Editing a nanobody against ribosomal protein mL49

The surface covered by the binder consisted of two helical stretches and their adjoining loops, with leucines and aromatic rings lying beside a run of acidic and basic side chains. It belonged to large ribosomal subunit protein mL49 from Cypriniformes, and the binder was a nanobody of 113 residues. All structures and binding effects described here came from computation rather than measurement.

Target sequence: MNYIVTPPSLPYMIRRSRMHNVPVYSDIKHGNQHSTLLRKVEGDIWALNKDVKEFLLGLLGKEPPTQVNEVTGTIRIKGQFDKELKDWLLKKGF

Starting nanobody: QVQLQESGGGLVQAGGSLRLSCAASGNNVSENTNGWYRQAPGKEREFVAAILSSGSTHYADSVKGRFTISRDNAKNTVYLQMNSLKPEDTAVYYCASYLLTYWGQGTQVTVSS

Modelled complex:
Amino acid sequence: MNYIVTPPSLPYMIRRSRMHNVPVYSDIKHGNQHSTLLRKVEGDIWALNKDVKEFLLGLLGKEPPTQVNEVTGTIRIKGQFDKELKDWLLKKGF
Amino acid sequence: QVQLQESGGGLVQAGGSLRLSCAASGNNVSENTNGWYRQAPGKEREFVAAILSSGSTHYADSVKGRFTISRDNAKNTVYLQMNSLKPEDTAVYYCASYLLTYWGQGTQVTVSS
Repeated sequence: MNYIVTPPSLPYMIRRSRMHNVPVYSDIKHGNQHSTLLRKVEGDIWALNKDVKEFLLGLLGKEPPTQVNEVTGTIRIKGQFDKELKDWLLKKGF
Repeated sequence: QVQLQESGGGLVQAGGSLRLSCAASGNNVSENTNGWYRQAPGKEREFVAAILSSGSTHYADSVKGRFTISRDNAKNTVYLQMNSLKPEDTAVYYCASYLLTYWGQGTQVTVSS
């Protein structure tokens, strides 16, 4: 069984937090609007956004809406997918 | 090693109901996303329903209101309750776990008109 033990060669990188965690967080707005944040994205954030939507399409049967902030290196995804995205990034080698 | 075993398929008349089960071993269904997918002859496998680790459920538009995904953490089993079945629901149904890494061998559902 093979898995990636080093970061993959991709057009983007995600830096770990100071606590060595993948920086994926759950967020709630207006008390009922769940979203998932990917933070500390470097490189081609739009390529990451595309890969995230493709992954979630396979998992959920549809692409959730996303918002990309190029200045902060952040992608916000509508819905609660923090565990799934964390696990997905780990499988990719991040 | 994760293993998934589907059961509960069969032949049913249109308008009828079936409950599919997916018994898992080697992981905890409560800690993973679990889903049901189906493949009709000559067609690509398509998404039916998913239950995320959070408990959130998601359905293909074609089955909303008729199918319900659930899980029983004590039995480590995921269910698909299929009501108001239509001939178009005829397919092999597969369960999948751990980000679509593990798949069962499938169970046939046939809905006669």

Residues were numbered sequentially along each chain, without an antibody numbering scheme. In the starting model, the binder's CDR1 and CDR2 made hydrogen bonds to target Lys83 and Glu84, while CDR3 touched both helices. From the binder's framework, Phe47 lay against target Leu59, Leu60 and Gly61, and Tyr37 hydrogen-bonded to the backbone of target Gly58.

Step 1 assessed Y98W, in CDR3, and its predicted binding was on par with that of the starting design. Binder Tyr98 had rested against target Lys91, and tryptophan did the same. Either ring can lie along a lysine's hydrocarbon stem, and the larger one found no new partner. The edit was not kept.

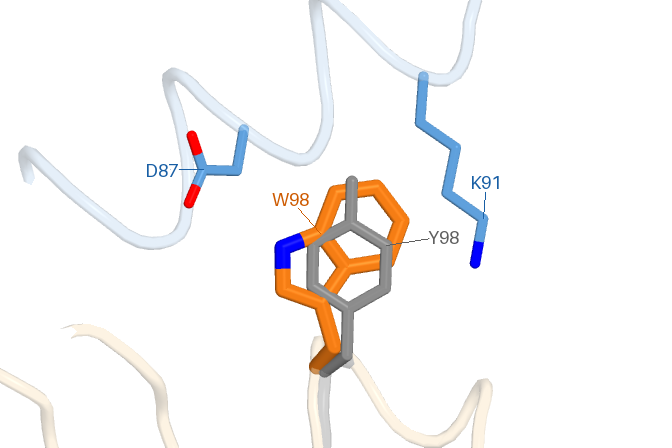
Y98W, with the old side chain in gray, the new one in orange and target Asp87 and Lys91 in blue. Only one of the repeated predictions is pictured each time, with dashes for its possible hydrogen bonds; only those that persist from model to model count as bonds in the text.

In step 2, the L99H variant's modelled grip on the target was far looser than before. Binder Leu99, in CDR3, had nestled among target Phe55, Glu84, Asp87, Trp88 and Lys91. With histidine, the binder could not be placed reliably. A rigid, polar ring may have fitted this partly aromatic site poorly, and leucine stayed.

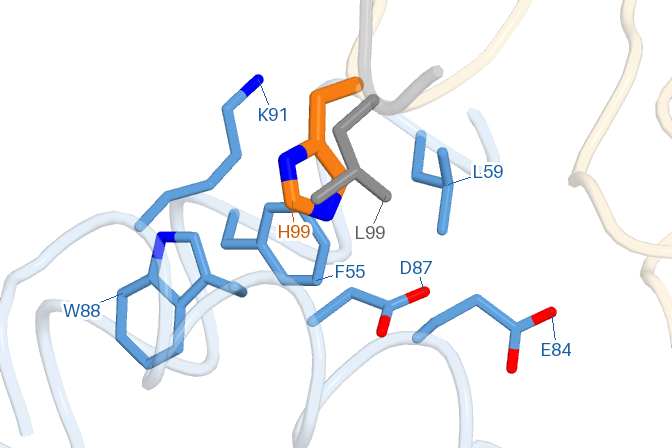
L99H among target Phe55, Leu59, Glu84, Asp87, Trp88 and Lys91.

Step 3 flagged S54R, in CDR2, as a predicted affinity gain. Binder Ser54 had only grazed target Gln80. Arginine lay against that residue and formed a salt bridge with target Asp82, so its length and positive charge probably recruited an acid that serine could not reach. This became the best design so far.

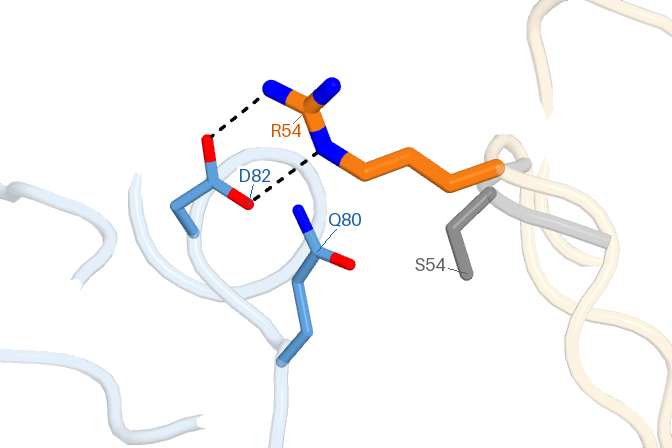
S54R beside target Gln80 and Asp82.

Step 4 brought in S53Q/L99F, and the computed hold on the target was neither tighter nor looser. In CDR2, binder Gln53 kept the backbone hydrogen bond to target Glu84, traded serine's side-chain bond to Glu84 for one to Asp87, and touched Lys83. Binder Phe99 met target Phe55 and Asp87, as leucine had in the best design so far, but touched Glu84 in place of Trp88.

Elsewhere, binder Arg54 came against the like-charged target Lys83, binder Glu31 lost its bond to that lysine, and binder Leu100 left target Leu59. Gains and losses may have cancelled. Neither edit was kept.

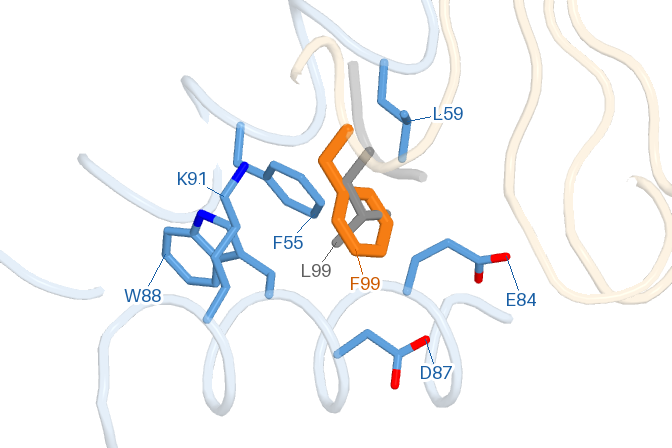
L99F with target Phe55, Glu84, Asp87 and Trp88 among its neighbours.

For step 5, the model suggested that L100T hindered recognition of the target. Binder Leu100, in CDR3, had covered target Gly58 and Leu59, whereas the shorter, more polar threonine made no lasting contact. The loss of nonpolar packing probably outweighed a new contact between binder Ser53 and target Lys83. Leucine was retained.

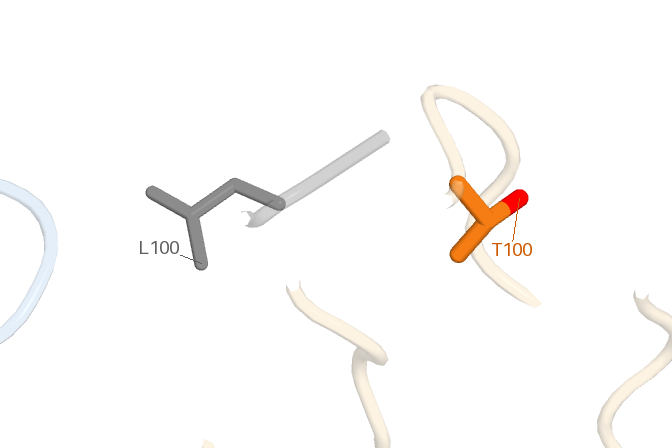
L100T, with the old binder laid onto the new pose and no target residue near enough to draw.

Step 6 examined L52R/L99R, whose predicted binding was far weaker than that of the best design so far. Binder Leu52, in CDR2, had sat against target Leu60, Phe81 and Glu84, and binder Leu99 against target Phe55, Asp87 and Trp88. The variant had no dependable binding geometry. Putting charges into two partly hydrophobic sites was a plausible cause, but the edits could not be judged separately, and both were dropped.

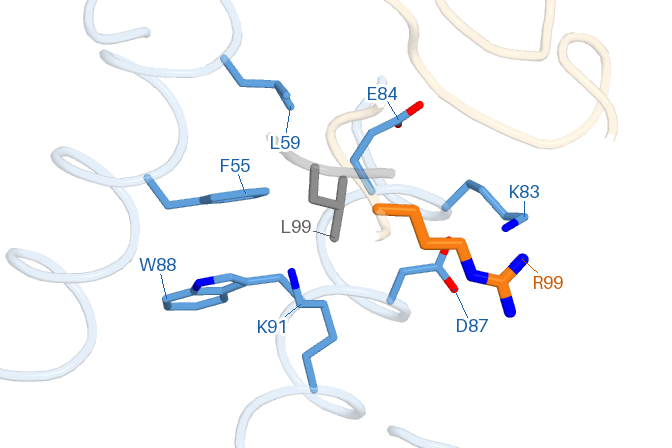
L99R laid onto the earlier design's pose, near target Phe55, Asp87, Trp88 and Lys91.

In step 7, the R54Q/L99R variant's expected grip was much looser than before. Again the model settled on no clear arrangement. Neutral glutamine at binder position 54 could not keep the salt bridge to target Asp82, and arginine once more replaced the leucine beside target Phe55 and Trp88. The shared L99R edit drew suspicion, though neither pair isolated it. The variant was set aside.

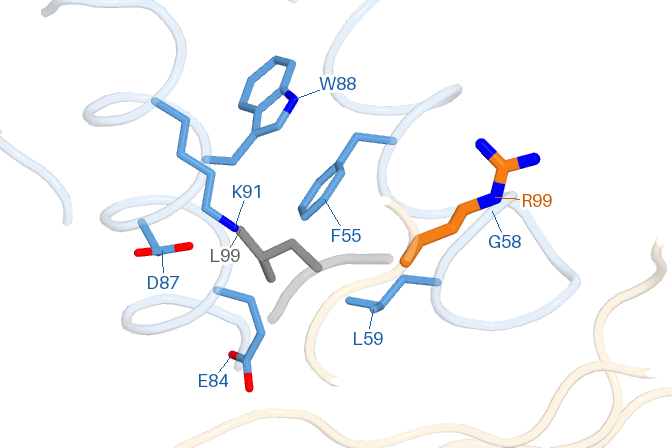
L99R near target residues including Phe55, Leu59, Trp88 and Lys91.

Step 8 marked T33Y, in CDR1, as a gain in computed affinity. Binder Thr33 had touched target Leu59 and hydrogen-bonded to Glu84. Tyrosine gave up that bond but both lay against Leu59 and bonded to its backbone. A ring tipped with a hydroxyl seemed well suited to a spot offering nonpolar surface next to a free backbone group. Binder Ser53 also gained contact with target Lys83, while binder Leu100 lost target Gly58. T33Y was carried forward with S54R.

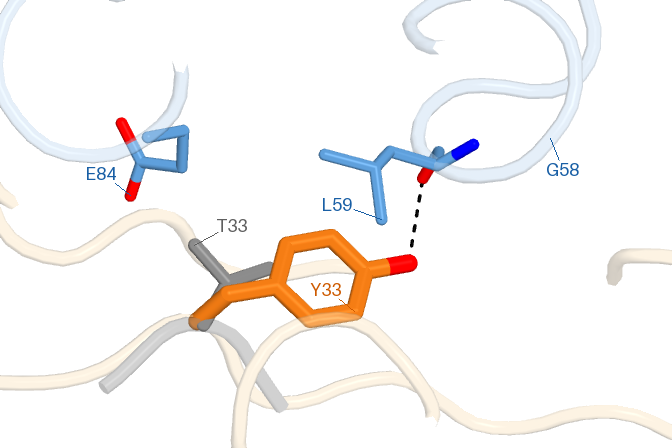
T33Y beside target Gly58, Leu59 and Glu84.

The edit in step 9 was A50L, and its effect was a far looser predicted hold. Binder Ala50, in CDR2, had only brushed target Leu59, and with leucine no trustworthy complex emerged. Light contact need not mean spare room, and the larger side chain may have crowded its neighbours. Alanine stayed.

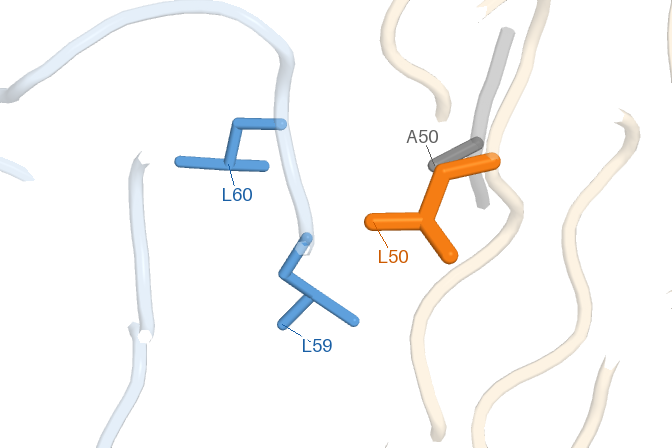
A50L next to target Leu59 and Leu60.

In step 10, the model indicated that L52Y greatly hindered recognition. Binder Leu52 had fitted against target Leu60, Phe81 and Glu84, but the tyrosine variant could not be positioned with confidence. The site probably preferred a compact aliphatic group to a long, flat ring with a polar tip. The edit was discarded.

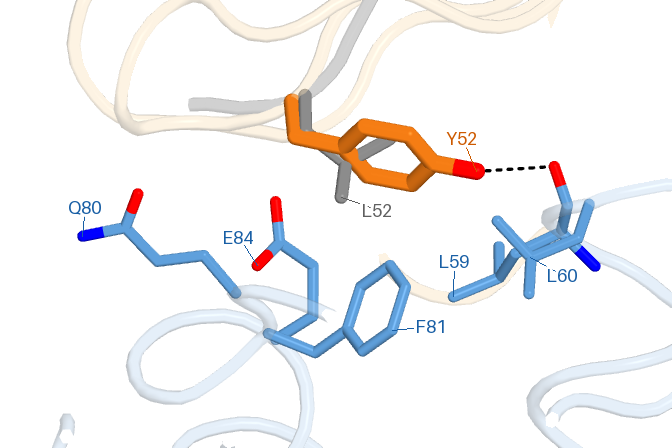
L52Y among target Leu59, Leu60, Gln80, Phe81 and Glu84.

Step 11 assessed Y33R/S53G, and modelled binding was far weaker than that of the best design so far. Binder Arg33 exchanged tyrosine's packing and hydrogen bond at target Leu59 for salt bridges with Glu84 and Asp87. Binder Gly53 kept the backbone bond to target Glu84 but lost serine's side-chain bond and its contact with Lys83. New contacts joined binder Leu52, Arg54 and Tyr98 to target Leu59, Lys83 and Asp87, respectively. These gains apparently did not repay the losses, and neither edit was kept.

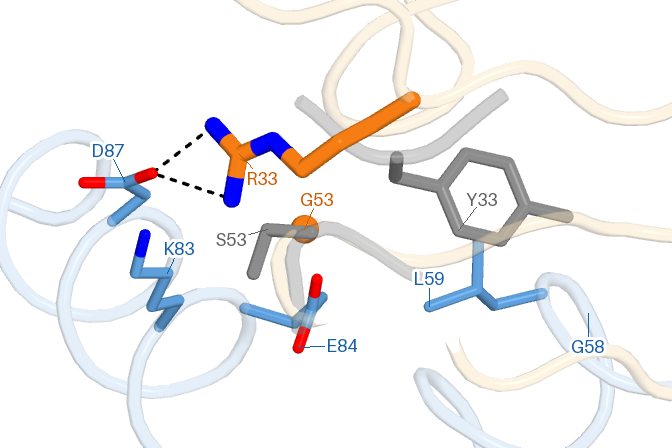
Y33R/S53G with target Gly58, Leu59, Lys83, Glu84 and Asp87.

In step 12, with Y33R alone, the predicted grip was again far looser. Binder Arg33 scarcely reached target Glu84, and tyrosine's interactions with target Leu59 were gone, although binder Leu52 picked up contact there. The arginine edit was therefore enough for a large loss without S53G, probably because it gave up both ring packing and a hydrogen bond. Tyr33 remained.

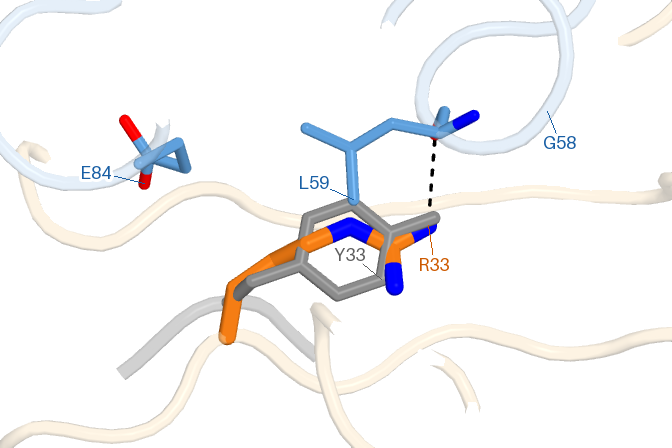
Y33R near target Gly58, Leu59 and Glu84.

Step 13 flagged L99R, now on its own, as a large predicted affinity loss. Binder Arg99 still touched target Phe55, Asp87 and Trp88, but it lost leucine's contact with Glu84 and brought a positive charge close to target Lys91. Repulsion and the cost of partly burying a charge were likely causes. The edit was rejected, and it may have accounted for much of the loss in steps 6 and 7.

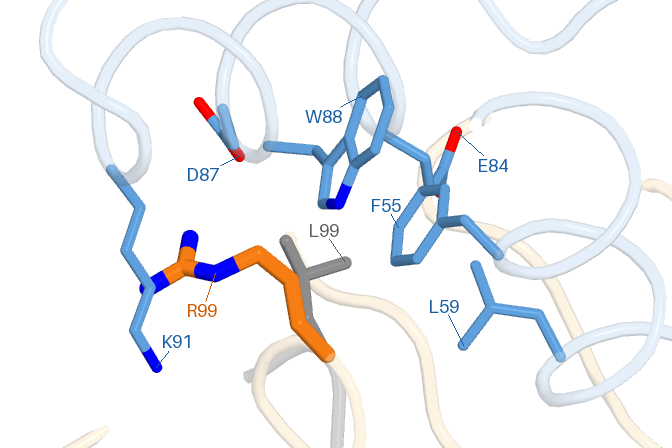
L99R among target Phe55, Leu59, Glu84, Asp87, Trp88 and Lys91.

The edit in step 14 was L100I, which left the computed hold about the same. Binder Leu100 had leaned on target Leu59, while isoleucine only skimmed it. Taken with the threonine result, this suggested that a sizeable nonpolar side chain mattered more here than the exact contact. The best design so far kept leucine.

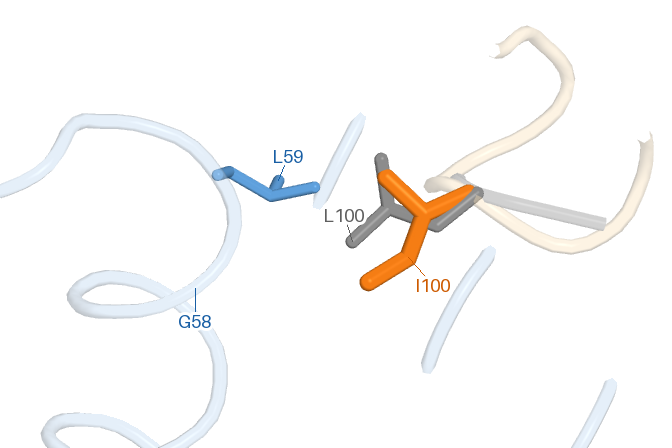
L100I beside target Gly58 and Leu59.

For step 15, the model suggested that L99Y impaired recognition. Binder Tyr99 retained target Phe55 and Asp87 and added Leu59, but lost leucine's contacts with Glu84 and Trp88. Binder Leu100 regained target Gly58. The long ring may have been too bulky to sit as leucine did, and the edit was dropped.

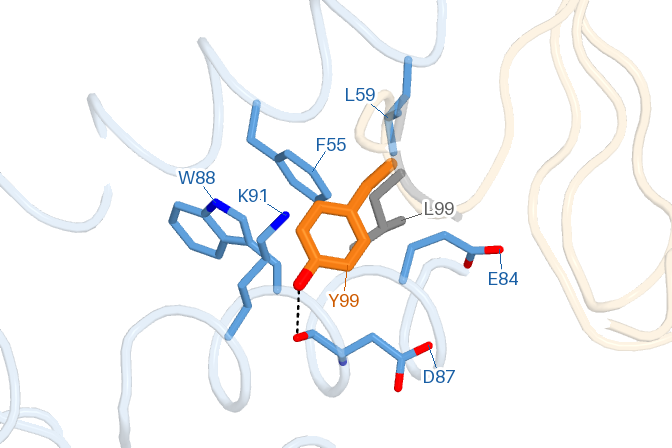
L99Y with target Phe55, Leu59, Glu84, Asp87, Trp88 and Lys91.

Step 16 examined R54L, whose expected binding was weaker than that of the best design so far. Binder Leu54 still lay against target Gln80 but could not form the salt bridge to Asp82. This supported the inference that charge pairing, more than packing, made arginine useful there. Arg54 was retained.

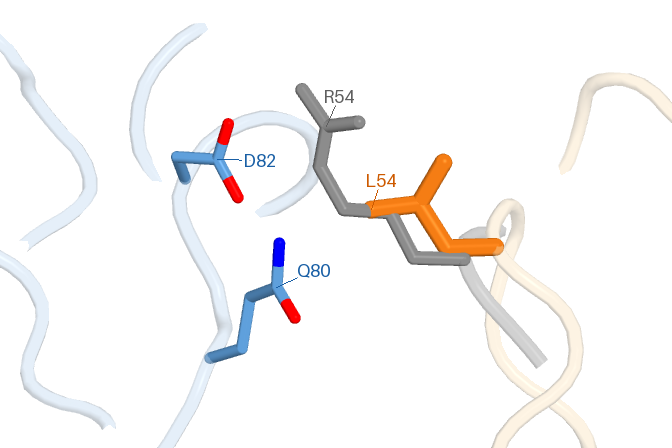
R54L beside target Gln80 and Asp82.

In step 17, the N-to-C pair of CDR3 edits L99N/T101S gave a tighter predicted grip than before. Binder Asn99 kept contact with target Phe55 and Glu84, gave up Asp87 and Trp88, and gained Leu59 and a hydrogen bond to the Glu84 backbone. Binder Ser101 bonded to target Lys91 just as threonine had. Binder Asn32 also gained a hydrogen bond to target Lys83, and binder Tyr33 came against target Glu84. A small neutral amide with a backbone partner may have suited the site, but neither edit was tried alone, so the credit belonged to the pair. Both were kept.

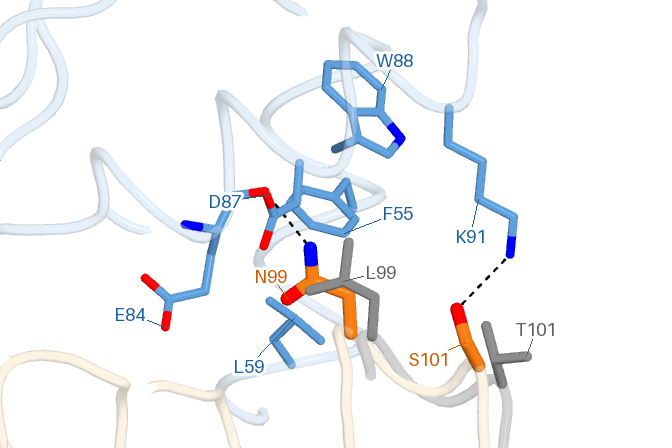
L99N/T101S with target Phe55, Leu59, Glu84, Asp87, Trp88 and Lys91.

The best design overall carried T33Y/S54R/L99N/T101S. Its predicted binding was far better than that of the start, and its interface was modelled with confidence.

Final nanobody: QVQLQESGGGLVQAGGSLRLSCAASGNNVSENYNGWYRQAPGKEREFVAAILSRGSTHYADSVKGRFTISRDNAKNTVYLQMNSLKPEDTAVYYCASYNLSYWGQGTQVTVSS

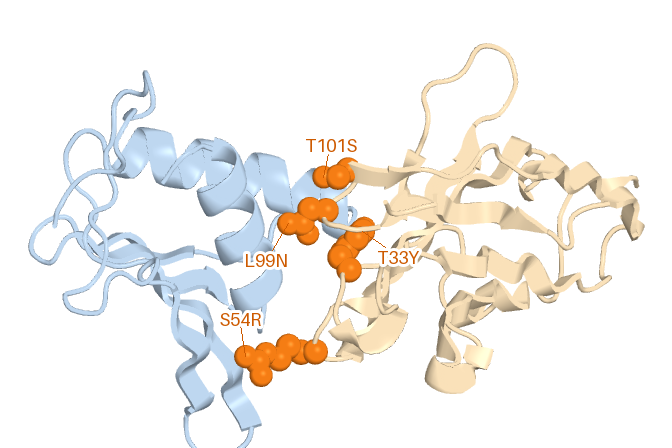
The whole final complex, with the target in pale blue, the binder in pale orange and the side chains that differ from the start as orange spheres.

Overall, the predictions favored a binder that covered target Leu59 and Leu60 with nonpolar groups and hydrogen-bonded to the nearby backbone. Binder Tyr33 did both at Leu59, supported by leucine at 52, leucine or isoleucine at 100, and the unedited Tyr37, Phe47 and His58. Along the charged stretch, they favored binder Arg54 opposite target Asp82, with hydrogen bonds from binder position 53 to target Glu84 and from a small hydroxyl residue at 101 to target Lys91. At binder position 99, beside target Phe55, compact neutral side chains served well: leucine, or better still asparagine together with Ser101.

The predictions argued against arginine at binder position 33 or 99, histidine or tyrosine at 99, leucine at 50 or 54, tyrosine at 52 and threonine at 100. Phenylalanine at 99 merely broke even, and was tried only alongside S53Q. Added charge helped where it reached an acid without displacing good packing, and new salt bridges alone were no assurance of better predicted binding.